The target is apolipoprotein D from Dendroctonus ponderosae: MLRLALLLVLAQTGLGQVVSFGQCPNVTAMDNFEADKYMGKWYELERYFAVFEFGGECVTATYTLNENETITVMNTQTSAITRMQASINGEAKFDGPTNEAKLSVAFSLLPERFAAPYWVLGTDYEHYTVVWSCLNMGFLHSRNAWILARTQTLTPELLSEAHAILDKNNISRLYFIRTNQRNCKDV

The starting design is a 65-residue minibinder: MEELMKELYKKANKKHKKKVKKFMKFYKKMKKKGGEDGILIDMLALAFMMTQLIEMREEEEEEEQ

Folding the sequences together gives this model.
Amino acid sequence: MLRLALLLVLAQTGLGQVVSFGQCPNVTAMDNFEADKYMGKWYELERYFAVFEFGGECVTATYTLNENETITVMNTQTSAITRMQASINGEAKFDGPTNEAKLSVAFSLLPERFAAPYWVLGTDYEHYTVVWSCLNMGFLHSRNAWILARTQTLTPELLSEAHAILDKNNISRLYFIRTNQRNCKDV
Amino acid sequence: MEELMKELYKKANKKHKKKVKKFMKFYKKMKKKGGEDGILIDMLALAFMMTQLIEMREEEEEEEQ
Repeated sequence: MLRLALLLVLAQTGLGQVVSFGQCPNVTAMDNFEADKYMGKWYELERYFAVFEFGGECVTATYTLNENETITVMNTQTSAITRMQASINGEAKFDGPTNEAKLSVAFSLLPERFAAPYWVLGTDYEHYTVVWSCLNMGFLHSRNAWILARTQTLTPELLSEAHAILDKNNISRLYFIRTNQRNCKDV
Repeated sequence: MEELMKELYKKANKKHKKKVKKFMKFYKKMKKKGGEDGILIDMLALAFMMTQLIEMREEEEEEEQ
């Protein structure tokens, strides 16, 4: 349990994601962000690969806005191998004004220096959101992208809207894997 | 870990061999420091290798078209 939870947390830090030489690419976070509308449960539909999240199924994230403008984060997944469910808790903070969707997420099991960027590139609040995370590490960078949804599937039209946001930002879809959202216990 | 990177180096094309060699120097330097960062550098190495494999597969598929 502890080893599996540690691996899940490490996968959330961007250290097991897409790694390349050079600096993080220029990406534009969403303006006019409405944090209260963004809260609640999101299902992960697609993400960039992550080494220790490989084989994770039924991945969800639940966000709750606190009175001090921080956000309580609970991420849950089921291992396709062990079939055990694991959850981790974290806290997100805005890196600037709350109407700009640039946040940092820290998880309770890790030191705060391992906080990961969380940028919303676009969302309609009711169906999908496109999320970006990139960390510079000297001459290397680590990057990840997600398509999350309010439901376990999206229509082709809505998925195309999410993909267009990635394309507008020149974010390659090469590294995406699909997350299995079938036959989940809490469905 | 070093053995996995050596195997990738052998299989990689010229472009990716250069990247793997550069990363292996970095990896060895970080592992010499030891301590609590050992797991983190191994995670970074696995992520780097996976990135190279995906890119090489895409390049091969483009050449076949």

The site is largely hydrophobic. The target contributes L10 from a helix, V18 to F21, M137 and L140 from strands, and F49, V51, F52, R113, F114, F139, L174 and Y175 from loops. The binder's third helix runs across most of this surface, while its second lies against target F21, F139 and L140. Every structure and binding outcome here comes from prediction, not measurement. Each mutant is compared with the reference, the best design so far, which at first is the starting design.

In the L44P/A47K mutant, the predicted bond with the target is much weaker than in the reference. Binder L44 rests on target V19 and M137, and A47 sits against target G16 and V19, but the mutant cannot be placed reliably. Proline probably disrupts the third helix, and lysine may be too long and too charged for the space alanine occupies. Either could be enough.

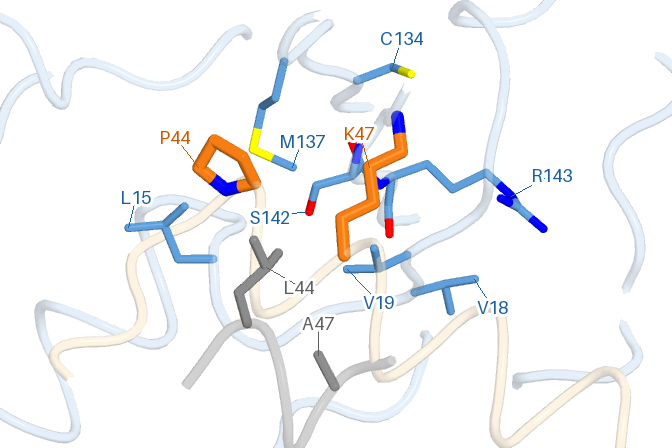
A47K and L44P laid onto the reference pose near target V18, V19 and M137, with old side chains gray, new ones orange and target residues blue. In every panel, a dashed line is a polar contact in that particular model; the discussion ignores those that don't recur across predictions.

Predicted binding after F26Y and E55Y is far weaker, with no dependable arrangement of the two chains. In the reference, binder F26 leans on target F139 and L140, and E55 hydrogen-bonds to target Y175. The first substitution may push a hydroxyl into a greasy contact, while the second trades the hydrogen-bonding carboxylate for a bulky ring.

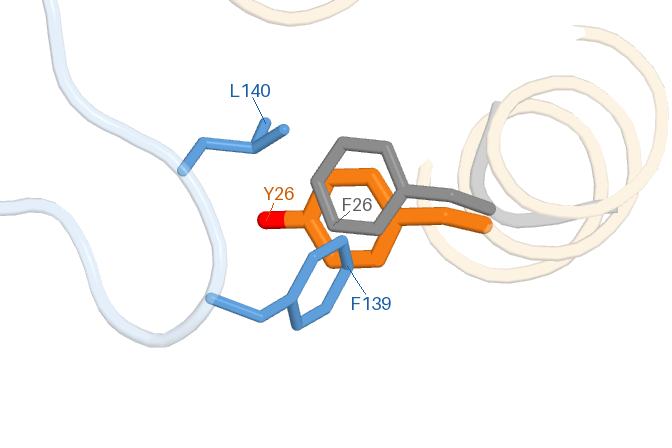
F26Y with target F139 and L140.

According to the structural model, E36R with L40R sharply decreases binding. Binder E36 forms a salt bridge with target R113, and L40 touches the neighbouring target F114. The mutant's position is uncertain, but two new positive charges beside R113 would plausibly turn attraction into repulsion.

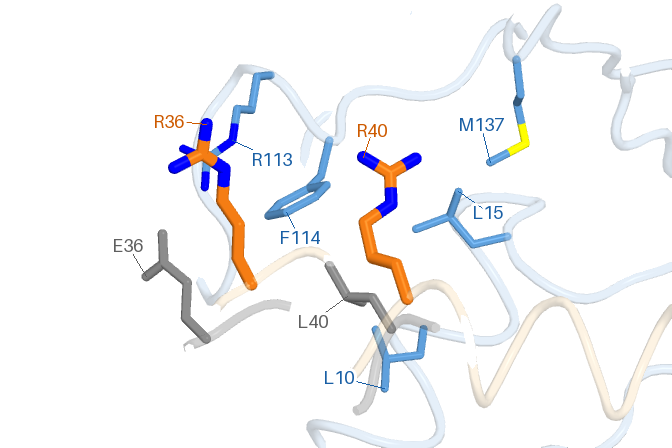
E36R and L40R near target R113 and F114.

With F23E and A47L, the binder likely ranks far below the reference, and no convincing complex emerges. A carboxylate is a poor replacement for binder F23 against target L140. Leucine keeps position 47 nonpolar, but may not fit so close to target G16 and V19.

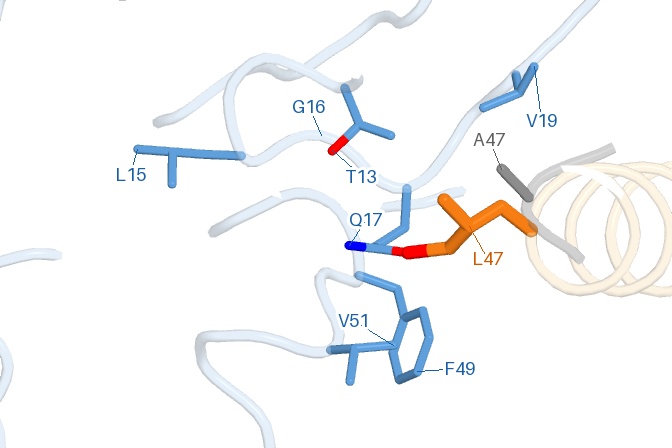
A47L among target G16, Q17, V19, F49 and V51.

Given K19E and F23V, the model expects greatly diminished binding and cannot settle on a placement. Binder K19 lies against target F21, presumably through its aliphatic stem, which is shorter in glutamate. Valine at 23 may fall short of target L140, and its branching suits a helix less well.

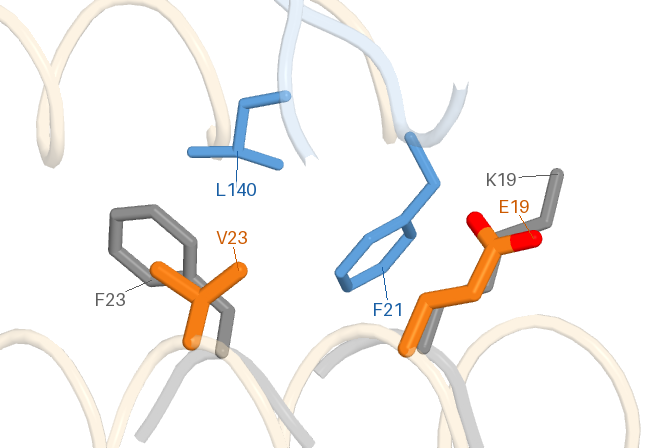
K19E and F23V beside target F21 and L140.

The I54K/E55L mutant is predicted to hold the target much more weakly than the reference does, and its orientation is unresolved. Binder I54 nestles among target F49, L174 and Y175, where a charge is probably costly. Leucine at 55 cannot make the glutamate's hydrogen bond to Y175.

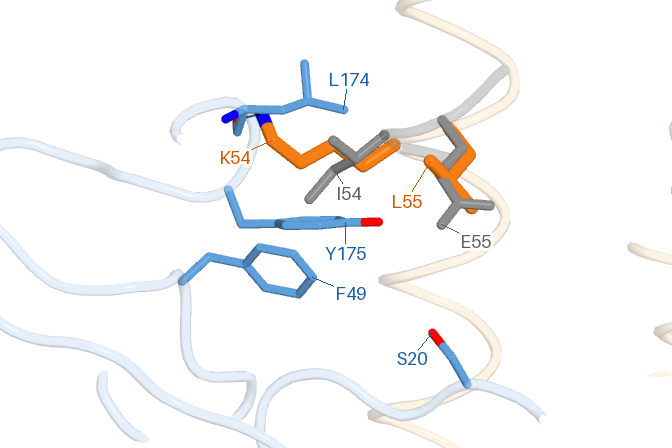
I54K and E55L near target F49, L174 and Y175.

Modelled binding after K19L and E62L is stronger. Leucine keeps the lysine's contact with target F21, now with a wholly nonpolar side chain. Binder F23 also reaches F21, and binder T51 gains packing against target V19. Position 62 has no persistent contact before or after, so a better hydrophobic cluster around F21 is the natural reading, although an indirect effect of E62L cannot be excluded. Both substitutions are carried forward in the new reference.

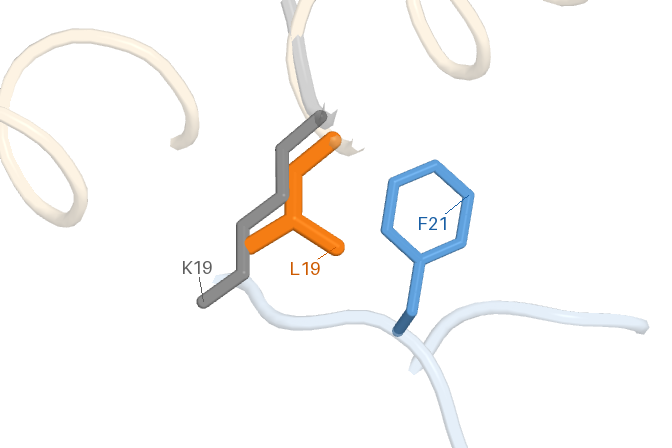
K19L against target F21.

The model indicates that L44F with L46Q greatly decreases binding, leaving no trustworthy structure to inspect. Phenylalanine may be too large for the place binder L44 fills between target V19 and M137. Glutamine puts a polar amide where binder L46 meets the nonpolar target V51.

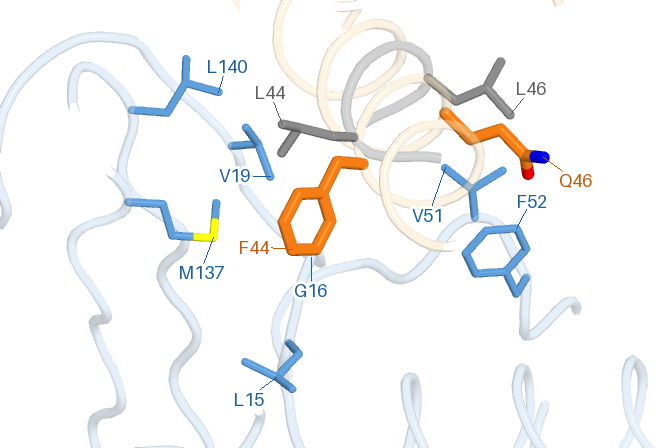
L44F and L46Q near target V19, V51, F52 and M137.

With F23R and F48L, the design likely falls well below the reference as a binder, and the model cannot position it with any certainty. Binder F23 spans target F21 and L140, and binder F48 covers target V19 and F21. Exchanging one ring for a charge and the other for a smaller side chain probably undermines the cluster around F21.

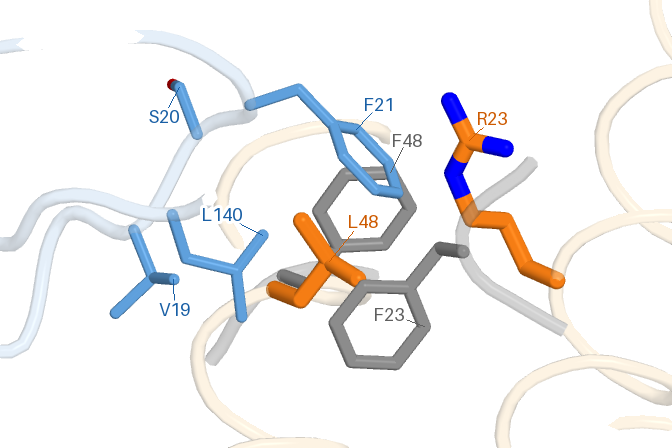
F23R and F48L around target V19, F21 and L140.

For L19W with E58L, the expectation is much diminished binding, without a well-defined complex. Tryptophan may crowd target F21 where leucine fits. Binder E58 touches target L174, so leucine seems a reasonable partner there, but the lost charge could matter in ways the contacts do not show.

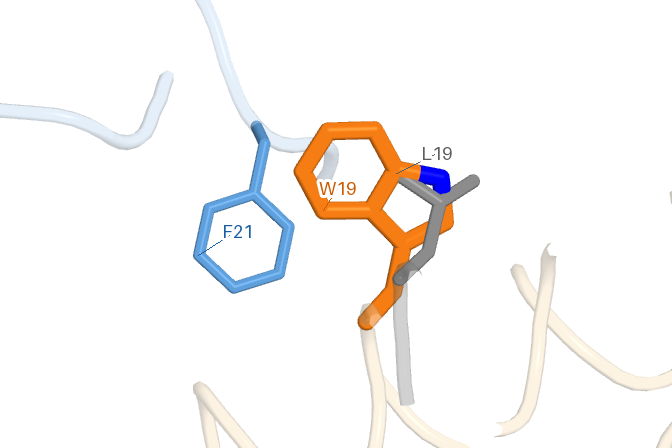
L19W beside target F21.

In the K22H/E58I mutant, the computed association is far weaker than in the reference. Histidine still meets target F21, and isoleucine still meets target L174. Binder M50 gains target V51, but binder T51 loses target V18 and binder I54 loses L174. This suggests that the third helix sits differently, though such modest changes hardly explain so large a drop.

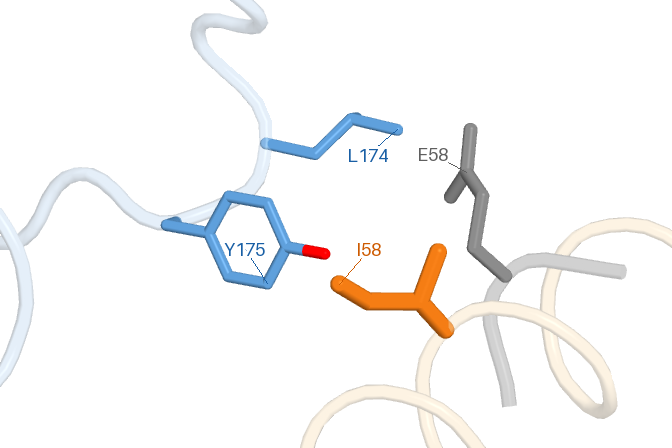
E58I near target L174 and Y175.

Binding after L40M and I54F is predicted to be weaker. Methionine retains the leucine's contact with target F114. Phenylalanine at 54 keeps target F49 and Y175 but loses L174, so a flat ring may fill this corner less well than isoleucine. Binder T51 shifts its packing from target V19 to Y175, and binder I39 picks up target R3, evidently without making up the difference.

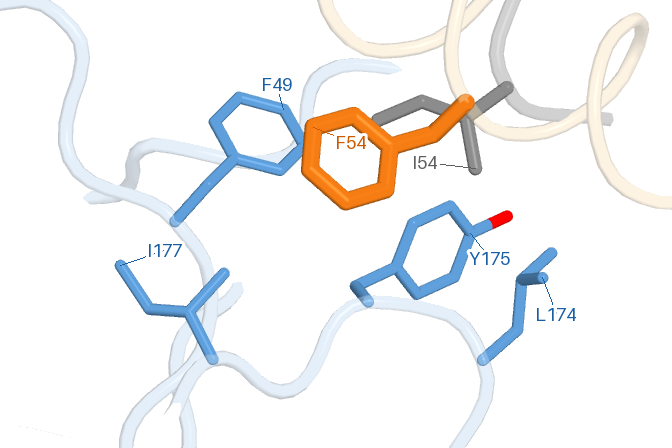
I54F among target F49, L174, Y175 and I177.

According to the model, L19A with A47S decreases binding. Alanine still touches target F21, but offers less surface, and binder F23 loses its own contact with that ring. Serine at 47 gains a hydrogen bond to the backbone of target G16 while giving up the alanine's contacts with target Q17 and V19, and binder T51 also stops packing against V19. Binder I39 again reaches target R3. The lost packing may outweigh the new hydrogen bond.

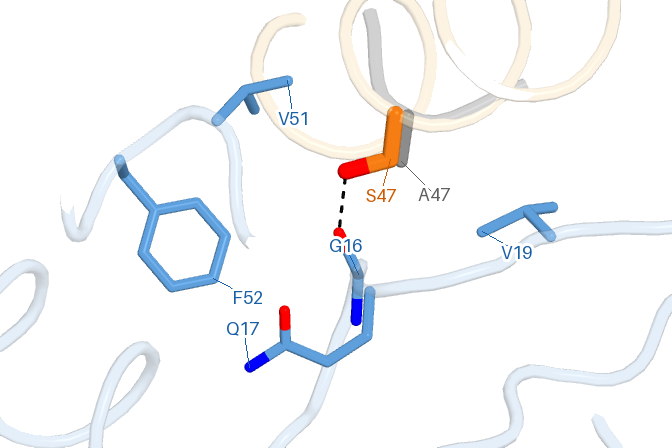
A47S near target G16, Q17 and V19.

With L44I and A47G, the binder likely ranks above the reference. Isoleucine preserves the leucine's contacts with target V19 and M137. Where alanine presses against target G16, Q17 and V19, glycine only grazes Q17, V19, F49 and V51. The backbone of binder M43 gains a hydrogen bond to target Q17, although binder T51 loses packing against target V18 and V19. Glycine usually destabilizes a helix, but here it may let the chains settle closer, which would fit the poorer showing of every mutant with a larger residue at 47. The two substitutions cannot be credited separately, and both enter the new reference.

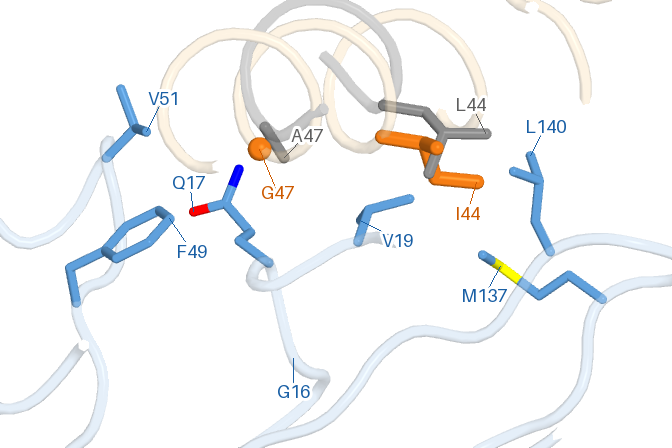
L44I and A47G near target G16, Q17, V19 and M137.

Given D37P and M43N, the model would expect greatly diminished binding. In the reference, binder D37 forms a salt bridge with target R113; proline loses it and may distort the helix. Binder M43 bridges target L10 and F52, whereas the shorter, polar asparagine keeps only F52, and the backbone hydrogen bond to target Q17 disappears. Binder L46 loses its contact with F52 as well.

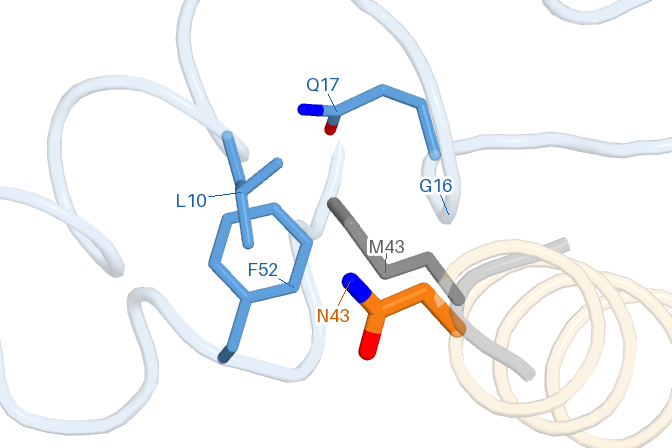
M43N near target L10, Q17 and F52.

In the L19I/F23R mutant, the predicted attachment is much weaker than in the reference, with no reliable binding mode. Isoleucine changes the shape presented to target F21, and arginine brings a charge between target F21 and L140. Every mutant that replaces binder F23 fares badly, which makes F23R the likelier cause, though it is never tested alone.

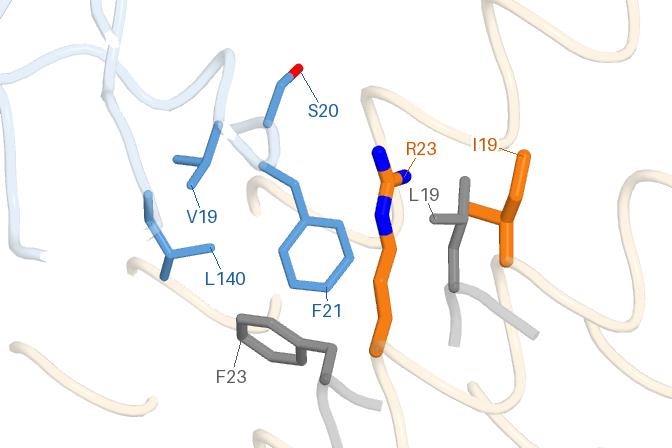
L19I and F23R beside target F21 and L140.

The best design carries K19L, L44I, A47G and E62L, and is predicted to bind far better than the start, with a confidently modelled interface: MEELMKELYKKANKKHKKLVKKFMKFYKKMKKKGGEDGILIDMIALGFMMTQLIEMREEEELEEQ

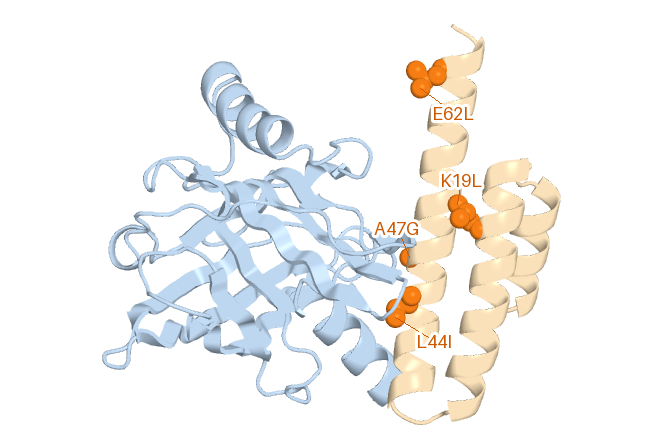
The final complex, with the target pale blue, the binder pale orange and the side chains that differ from the start as orange spheres.

Because the substitutions all come in pairs, preferences at single positions remain inferences. The predictions favor a close-fitting hydrophobic face on the binder. It needs a medium aliphatic side chain, leucine, at 19 and phenylalanines at 23, 26 and 48 to cover target V19, F21, F139 and L140. Along the third helix, the favored residues are methionine at 43 for target L10 and F52, isoleucine or leucine at 44 for target V19 and M137, leucine at 46 for target V51 and F52, and isoleucine at 54 for target F49, L174 and Y175. Position 47 appears to need as little bulk as possible, with glycine in the best design.

The favored polar contacts join binder E36 and D37 to target R113, the backbone of binder M43 to target Q17, binder T51 to the backbone of target V19, and binder E55 to target Y175. Binder K22 and E58 seem best left alone. The predictions argue against proline in the third helix, positive charge near target R113, polar or charged residues in the hydrophobic core of the interface, and oversized side chains at binder positions 19, 44, 47 and 54.